Side-chain changes in an antibody Fv modelled against a Desulfuromonadales disulfide oxidoreductase

The starting design is an antibody Fv whose heavy and light chains both reach the target, a disulfide oxidoreductase from Desulfuromonadales (possibly a single domain of it). All structures and outcomes are computed rather than measured, with each change in binding reflecting how a structure prediction model rates that variant's interface.

Target sequence: MNLKVNKNMTFKDVLDMGPEVVQVFVKYNMGCVGCAAAKFESIEQGAKAHGVNLDDLLRDLNNALND

Starting design: VH: QVQLQQPGAELVKPGASVKMSCKASGYTFTRALMTWVKQRPGQGLEWIGDIDTIDGDTNYNEKFKSKATLTVDTSSSTAYMQLRSLTSEDSAVYYCARLQPDEEDPLILFIYWGQGTSVTVSS VL: DIVLTQSPVSLAVSLGQRATISCRASESVSMGLQTGLYWYQQKPGQAPKLLIYRASNLASGIPARFSGSGSRTDFTLTIHPVEADDVATYYCQQLWSPPYTFGGGTKLEIK

Modelled complex:
């Protein structure tokens, strides 16, 4: 399986890949669609800051983009 | 500490364009957003747009999309805003502000303001 | 666009007392640990200066008598005790969703 999303991408990088990821960020209570900080924070940094399991987040993000 | 230098004043005629600068100093070479804000005399603040200091990606308030053009020259650490087709409604102080992410936690944005450029459009 | 409504438009507070300034957003500007609400102080003839980032965090060099609180749509800037140096206009700004709008401002005076 080709993983489209990796831990080093920023929130903006992932949001730019498709609107399907917004529901995942909402599920994890992590979402701002257009916030200024989204360009600078990596998925790994966000998972750590929010106490979210990184592997679960990445799996859900990649699943959302493969639908 | 980040310091932003802006020219103090510009006097321009209606219908003309003006290009103003915002020169950054006192920081290491890092990515940030350079933001532009309008303040008419005795009034509040309006966000015009921002530009990424490294890749030049822009984000505009739709209200200003036909009025303003944002550019950056990374070699001189200078951001520019050009205002076109000037009218008396464009007479205002224009601030640049640098939104600097913290290196350890980019959710933290530090904000440093220039002193503003006063643009006067007179007939 | 997210509208930020500040209240009051102006207030006069005695030295040593508490000033309370409200900023209400038309839509939530926070989710979980992320909050996009910022507070600035602007004195006449000067640029705005950052006071509070992310609703409640004191910016570097800002005295502890400034504090911020709130989440989602309702935010408060508190100054206690008020000093003469605090005469200024205070603005909130949301950096949550473009356009990154400002509140209308609150003028603080000493009575």
């Amino acid at each position: 399986m080709n993983l489209k999303v990796n831990k080093n991408m920023t929130f903006k990088d992932v949001l730019d890949m498709g609107p399907e990821v917004v529901q995942v960020f909402v599920k994890y209570n992590m979402g701002c669609v257009g916030c200024a900080a989204a360009k600078f924070e990596s998925i790994e940094q966000g998972a750590k800051a929010h106490g979210v399991n990184l592997d679960d987040l990445l799996r859900d993000l990649n699943n959302a983009l493969n639908d | 500490q980040v310091q932003l230098q802006q020219p103090g004043a510009e006097l321009v005629k209606p219908g003309a364009s003006v290009k103003m600068s915002c020169k950054a100093s006192g920081y290491t070479f890092t990515r940030a957003l350079m933001t532009w804000v309008k303040q008419r005399p005795g009034q509040g603040l309006e966000w015009i747009g921002d530009i990424d200091t490294i890749d030049g990606d822009t984000n505009y308030n739709e209200k200003f999309k036909s009025k303003a053009t944002l550019t950056v020259d990374t070699s001189s650490s200078t951001a520019y805003m050009q205002l076109r087709s000037l009218t008396s409604e464009d007479s205002a102080v224009y601030y640049c502000a640098r939104l600097q992410p913290d290196e350890e936690d980019p959710l933290i944005l530090f904000i440093y303001w220039g002193q503003g450029t006063s643009v006067t459009v007179s007939s | 666009d997210i509208v930020l409504t500040q209240s009051p438009v102006s207030l006069a507070v005695s030295l040593g007392q508490r000033a309370t300034i409200s900023c209400r957003a038309s839509e939530s500007v926070s989710m979980g640990l992320q909050t996009g609400l910022y507070w600035y102080q602007q004195k006449p003839g000067q640029a705005p200066k950052l006071l509070i980032y992310r609703a409640s965090n004191l910016a570097s060099g800002i005295p502890a008598r400034f504090s911020g609180s709130g989440s989602r749509t309702d935010f408060t800037l508190t100054i206690h005790p008020v000093e003469a140096d605090d005469v200024a206009t205070y603005y909130c700004q949301q950096l949550w969703s473009p356009p990154y709008t400002f509140g209308g401002g609150t003028k603080l005076e000493i009575k």

Numbering is sequential along each chain, and binder residues are marked heavy or light. Heavy D52, D55 and D57 form salt bridges with target K39, while heavy R31, L33, P101, P106 and L109 surround target F40. The light chain lies along the target loop from N29 to C35, hydrogen bonds to the backbone of target G34, C35 and A36, and also reaches target E41 and H50. Each trial modifies the parent, meaning the best design so far, and is compared with it.

Trial 1 makes heavy P106H in CDR-H3, where the proline rests against target F40, E41 and Q45. The model estimates that binding is essentially unchanged, and the parent stays. Histidine keeps the F40 and E41 contacts and hydrogen bonds to the F40 backbone, but it leaves Q45, and light Q34 leaves target H50. The gain and losses may offset each other.

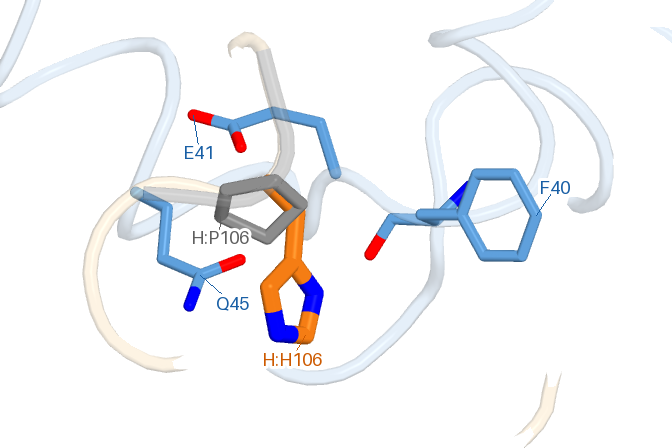
Heavy P106H is shown with target F40, E41 and Q45, with the old side chain gray, the new one orange and target residues blue, as in all close-ups. Here and below, any dashes link polar atoms that lie close in one sampled model; the text follows the consensus of the predictions, so the two can differ.

Trial 2 combines light Q34R in CDR-L1 with light S97Y in CDR-L3. The glutamine hydrogen bonds to target E41 and lies against H50, while the serine only grazes target G34. The pair is predicted to bind more tightly, and both changes are carried forward. Arginine forms a salt bridge with target E41, hydrogen bonds to the M30 backbone and lies along F11, M30 and C32. Tyrosine covers target V33 and G34. Charge pairing and added nonpolar contact could both help, and this trial cannot separate the two changes.

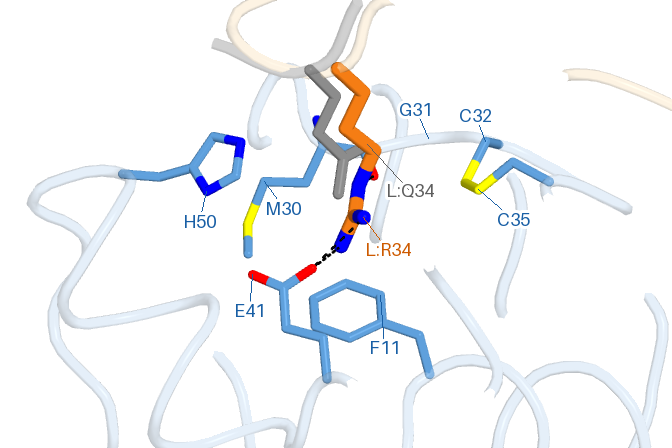
Light Q34R is shown with target F11, M30, C32, E41 and H50.

Trial 3 makes heavy R31N in CDR-H1, where the arginine leans on target F40. The modelled interaction stays about as strong, and the change is not kept. Asparagine still meets F40, heavy L109 loses its F40 contact, and heavy E103 gains a backbone hydrogen bond to target Q45. The arginine's charge appears dispensable.

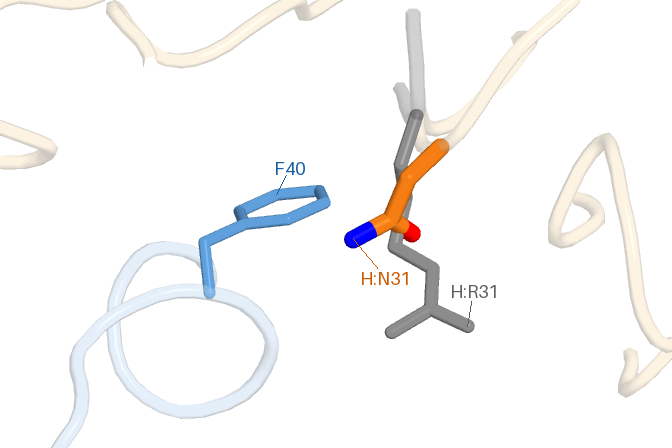
Heavy R31N is shown with target F40.

Trial 4 makes heavy L109Y in CDR-H3, replacing a leucine that touches target A36 and F40. The model estimates diminished binding, so leucine stays. Tyrosine contacts target A37 and F40 and hydrogen bonds to the A37 backbone, but A36 is no longer covered, and light Y97 loses target V33. The ring may fit this space less well than a branched aliphatic side chain.

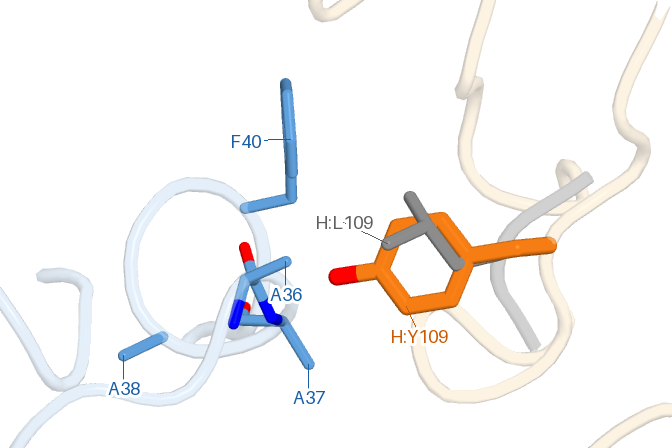
Heavy L109Y is shown with target A36, A37, A38 and F40.

Trial 5 makes light W96V in CDR-L3. The tryptophan lies over target G31 and C32, and its backbone hydrogen bonds to that of C35. Predicted binding is much weaker, and the change is dropped. Valine keeps the backbone bond but loses the packing. Light M31 trades target V26 and N29 for C32, and light R34 loses target F11. The broad indole probably covers the glycine-rich loop and supports neighbouring contacts in a way valine cannot.

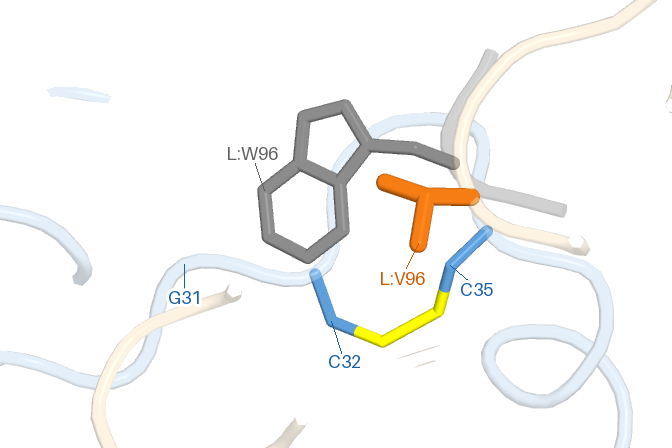
Light W96V is shown with target G31, C32 and C35.

Trial 6 makes heavy L107G in CDR-H3, where the leucine now only brushes target E41. The modelled interaction is strengthened, and this variant becomes the parent. Glycine makes only marginal contact with target A37 and E41, so the contacts do not explain the gain. Removing a little-used hydrophobic side chain may let the loop settle more easily.

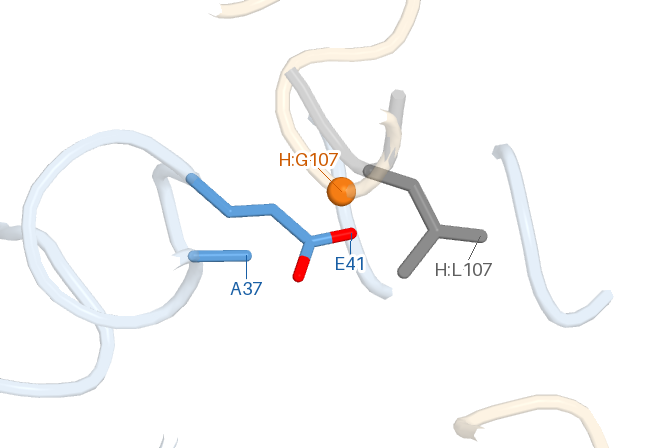
Heavy L107G is shown with target A37 and E41.

Trial 7 repeats heavy P106H, now beside the new glycine, with the proline still against target F40, E41 and Q45. The model estimates no real change in binding, and proline stays. Histidine again bonds to the F40 backbone, this time keeping F40 and Q45 while losing E41. In both settings the extra hydrogen bond brings no evident benefit.

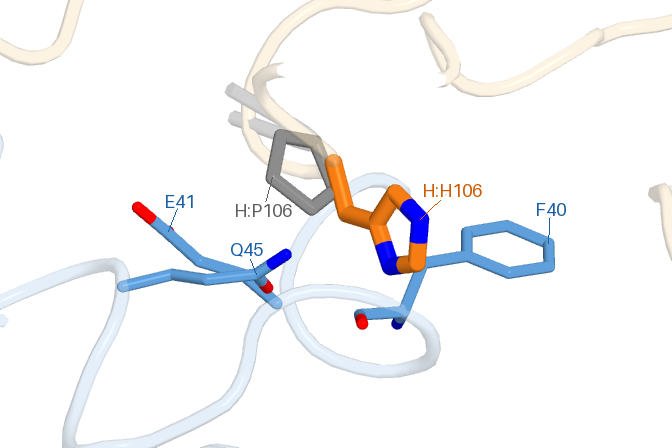
Heavy P106H is shown with target F40, E41 and Q45.

Trial 8 makes heavy A32S in CDR-H1, at an alanine that scarcely reaches target F40. The variant is expected to bind about as tightly as the parent and is not kept. Serine is equally peripheral, and its hydroxyl finds no target partner.

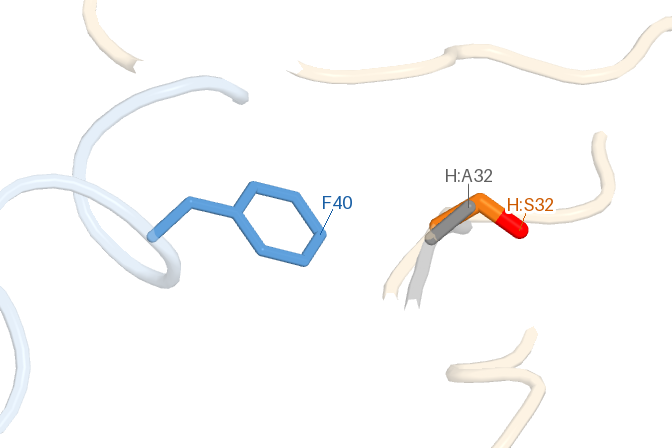
Heavy A32S is shown with target F40.

Trial 9 makes the reversion light R34Q. The arginine touches target F11, M30, C32 and H50, bonds to the M30 backbone and pairs with E41. The modelled interaction is undermined, so arginine stays. Glutamine hydrogen bonds to target H50 and the G31 and C32 backbone, but gives up the salt bridge and the F11 and M30 contacts. With light Y97 unchanged, this isolates a benefit from arginine, probably due to its reach and charge.

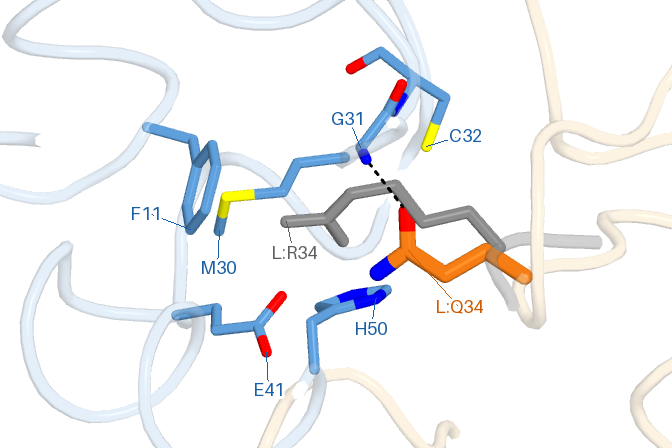
Light R34Q is shown with target F11, M30, G31, C32, E41 and H50.

Trial 10 makes heavy D52Y in CDR-H2, where the aspartate lies against target K39 and forms a salt bridge with it. The model estimates reduced binding, and the parent stands. Tyrosine contacts target K39 and F40 and bonds to the A36 backbone, and heavy R31 gains a bond to the F40 backbone. However, the salt bridge goes, as does the hold of light R34 on target M30. The lysine seems better served by a carboxylate, even with other aspartates nearby.

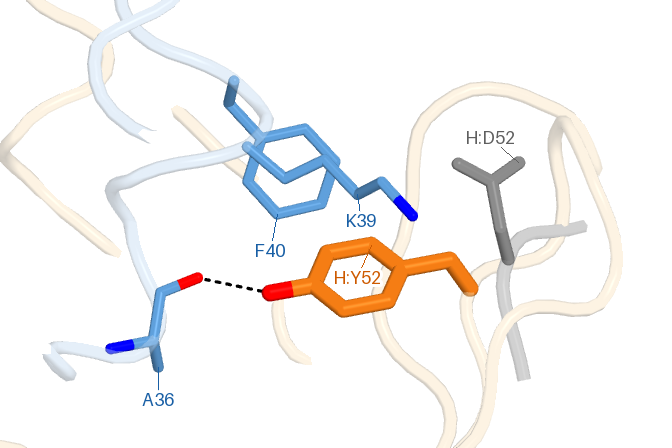
Heavy D52Y is shown with target A36, K39 and F40.

Trial 11 combines light G32R in CDR-L1 with light P98G in CDR-L3. The glycine just reaches target N29, and the proline sits on target G34. Predicted binding falls sharply, and neither change is kept. The new arginine contacts N29 and bonds to the target H50 backbone, while the new glycine hardly meets G34. Light M31 loses target V26, and light R34 loses target F11 and its bond to M30. Replacing a glycine or a proline can reshape a loop, so either change could be responsible.

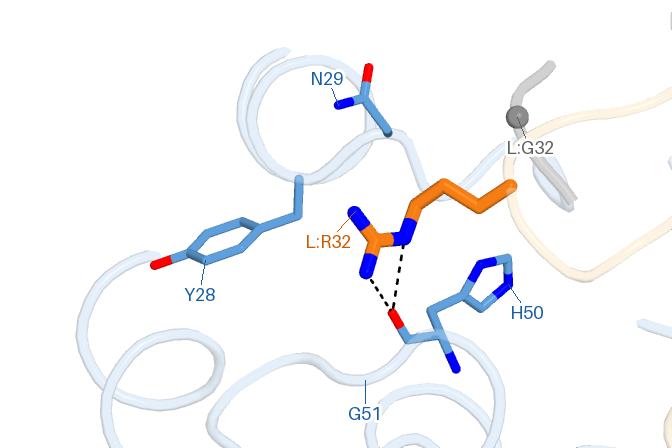
Light G32R is shown with target Y28, N29, H50 and G51.

Trial 12 makes light T35V in CDR-L1, at a threonine with no stable target contact. The modelled interaction becomes stronger, and the change is carried forward. Valine also stays clear of the target, but light W96 gains contact with target C35 while light R34 loses C32. The effect is presumably indirect, with a methyl in place of a hydroxyl perhaps adjusting how the light-chain loops sit.

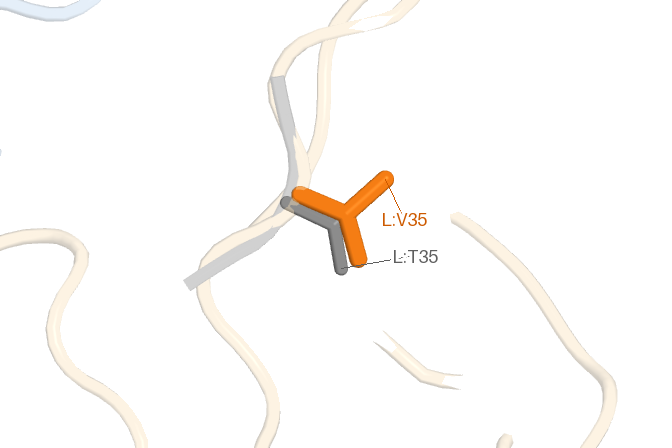
Light T35V is shown, with no target residue close enough to be drawn.

Trial 13 combines light L33F and light R34T. The leucine touches target H50, and the arginine engages target F11, M30, E41 and H50. The model estimates greatly diminished binding, and both changes are discarded. Phenylalanine barely reaches H50. Threonine contacts target C32 and bonds to H50 but misses F11, M30 and E41, and light W96 loses target C35. Losing arginine probably contributes, as in trial 9, although the phenylalanine's share is unknown.

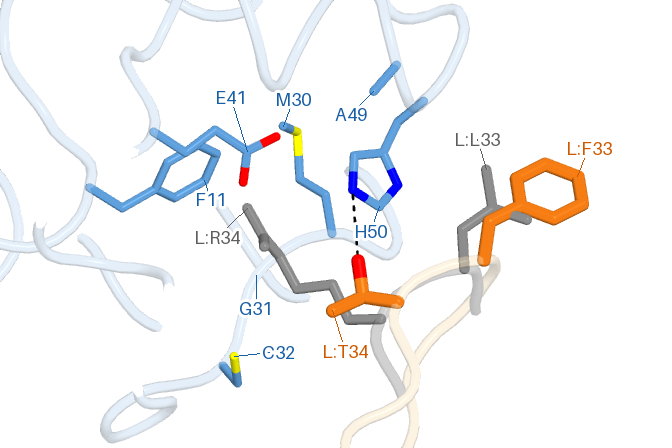
Light R34T and L33F are shown with target F11, M30, C32, E41 and H50.

Trial 14 combines heavy P101W in CDR-H3 with light R34K. The proline touches target F40, and the arginine has the contacts just described. Predicted binding is about the same, and the parent stays. Lysine keeps the E41 salt bridge and the F11, M30 and H50 contacts, though not the M30 backbone bond. Tryptophan spreads over target A36, A37 and F40, while heavy P106 loses F40 and heavy L109 loses A36. Heavy E103 gains a backbone bond to target Q45, and heavy D105 no longer sits near the like charge of E41. Lysine may be an adequate substitute, though the two changes could be offsetting each other.

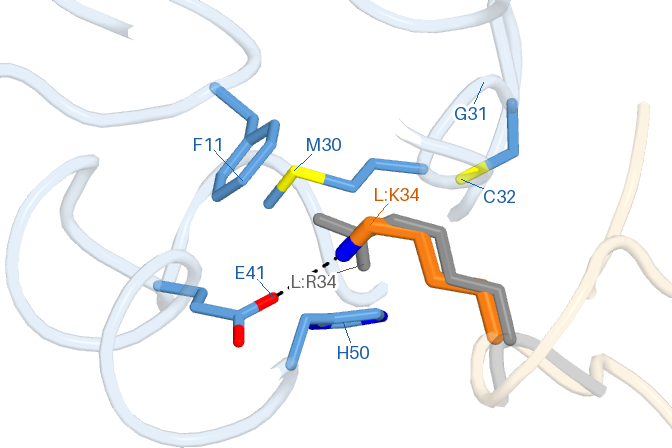
Light R34K is shown with target F11, M30, E41 and H50.

Trial 15 makes light Y100S in CDR-L3. The tyrosine rests on target A36 and hydrogen bonds to the G34 and A36 backbone. The modelled interaction is severely undermined, so tyrosine stays. Serine makes no lasting target contact. Light R34 regains target C32, but light L95 loses its backbone bond to A36 and light W96 loses C35. The ring probably holds the hydroxyl at a distance that serine cannot span.

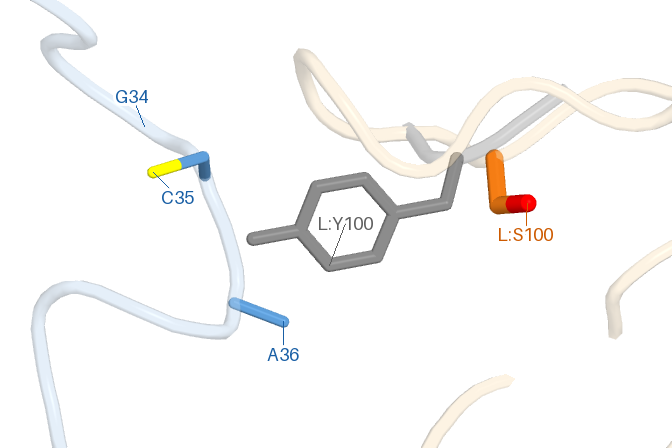
Light Y100S is shown with target G34, C35 and A36.

The best design is the one from trial 12, carrying heavy L107G and light Q34R, T35V and S97Y. It is predicted to bind far better than the start, and its interface is modelled with confidence.

Final design: VH: QVQLQQPGAELVKPGASVKMSCKASGYTFTRALMTWVKQRPGQGLEWIGDIDTIDGDTNYNEKFKSKATLTVDTSSSTAYMQLRSLTSEDSAVYYCARLQPDEEDPGILFIYWGQGTSVTVSS VL: DIVLTQSPVSLAVSLGQRATISCRASESVSMGLRVGLYWYQQKPGQAPKLLIYRASNLASGIPARFSGSGSRTDFTLTIHPVEADDVATYYCQQLWYPPYTFGGGTKLEIK

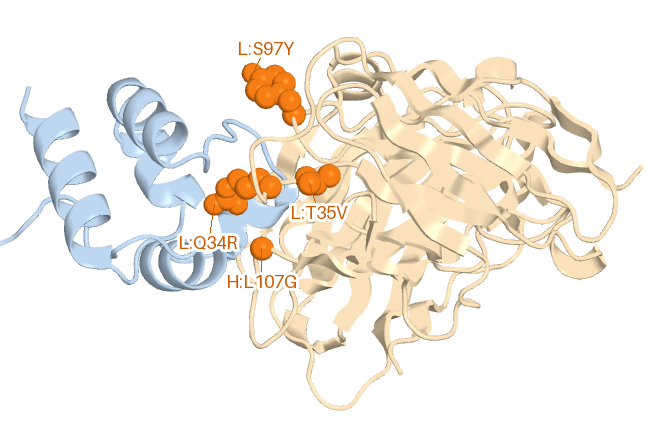
The final complex is shown with the target pale blue, the binder pale orange and side chains that differ from the start as orange spheres.

For this target, the predictions favor large aromatics against the stretch from target G31 to A36, with tryptophan at light 96 for coverage and tyrosine at light 100 for backbone hydrogen bonds. They favor a long, positive side chain at light 34 that pairs with target E41 and lies along F11 and M30, with arginine the best supported. Target K39 is best met by aspartate at heavy 52, alongside heavy D55 and D57, and target F40 by nonpolar neighbours, including leucine rather than tyrosine at heavy 109. Glycine at heavy 107 and valine at light 35 are favored despite little or no direct contact, while heavy 31, 32 and 106 tolerate the substitutions tried. The predictions argue against shrinking the light-chain aromatics at 96 and 100, replacing light G32 and P98 together, or trading either the heavy D52 or the light R34 salt bridge for neutral hydrogen bonds.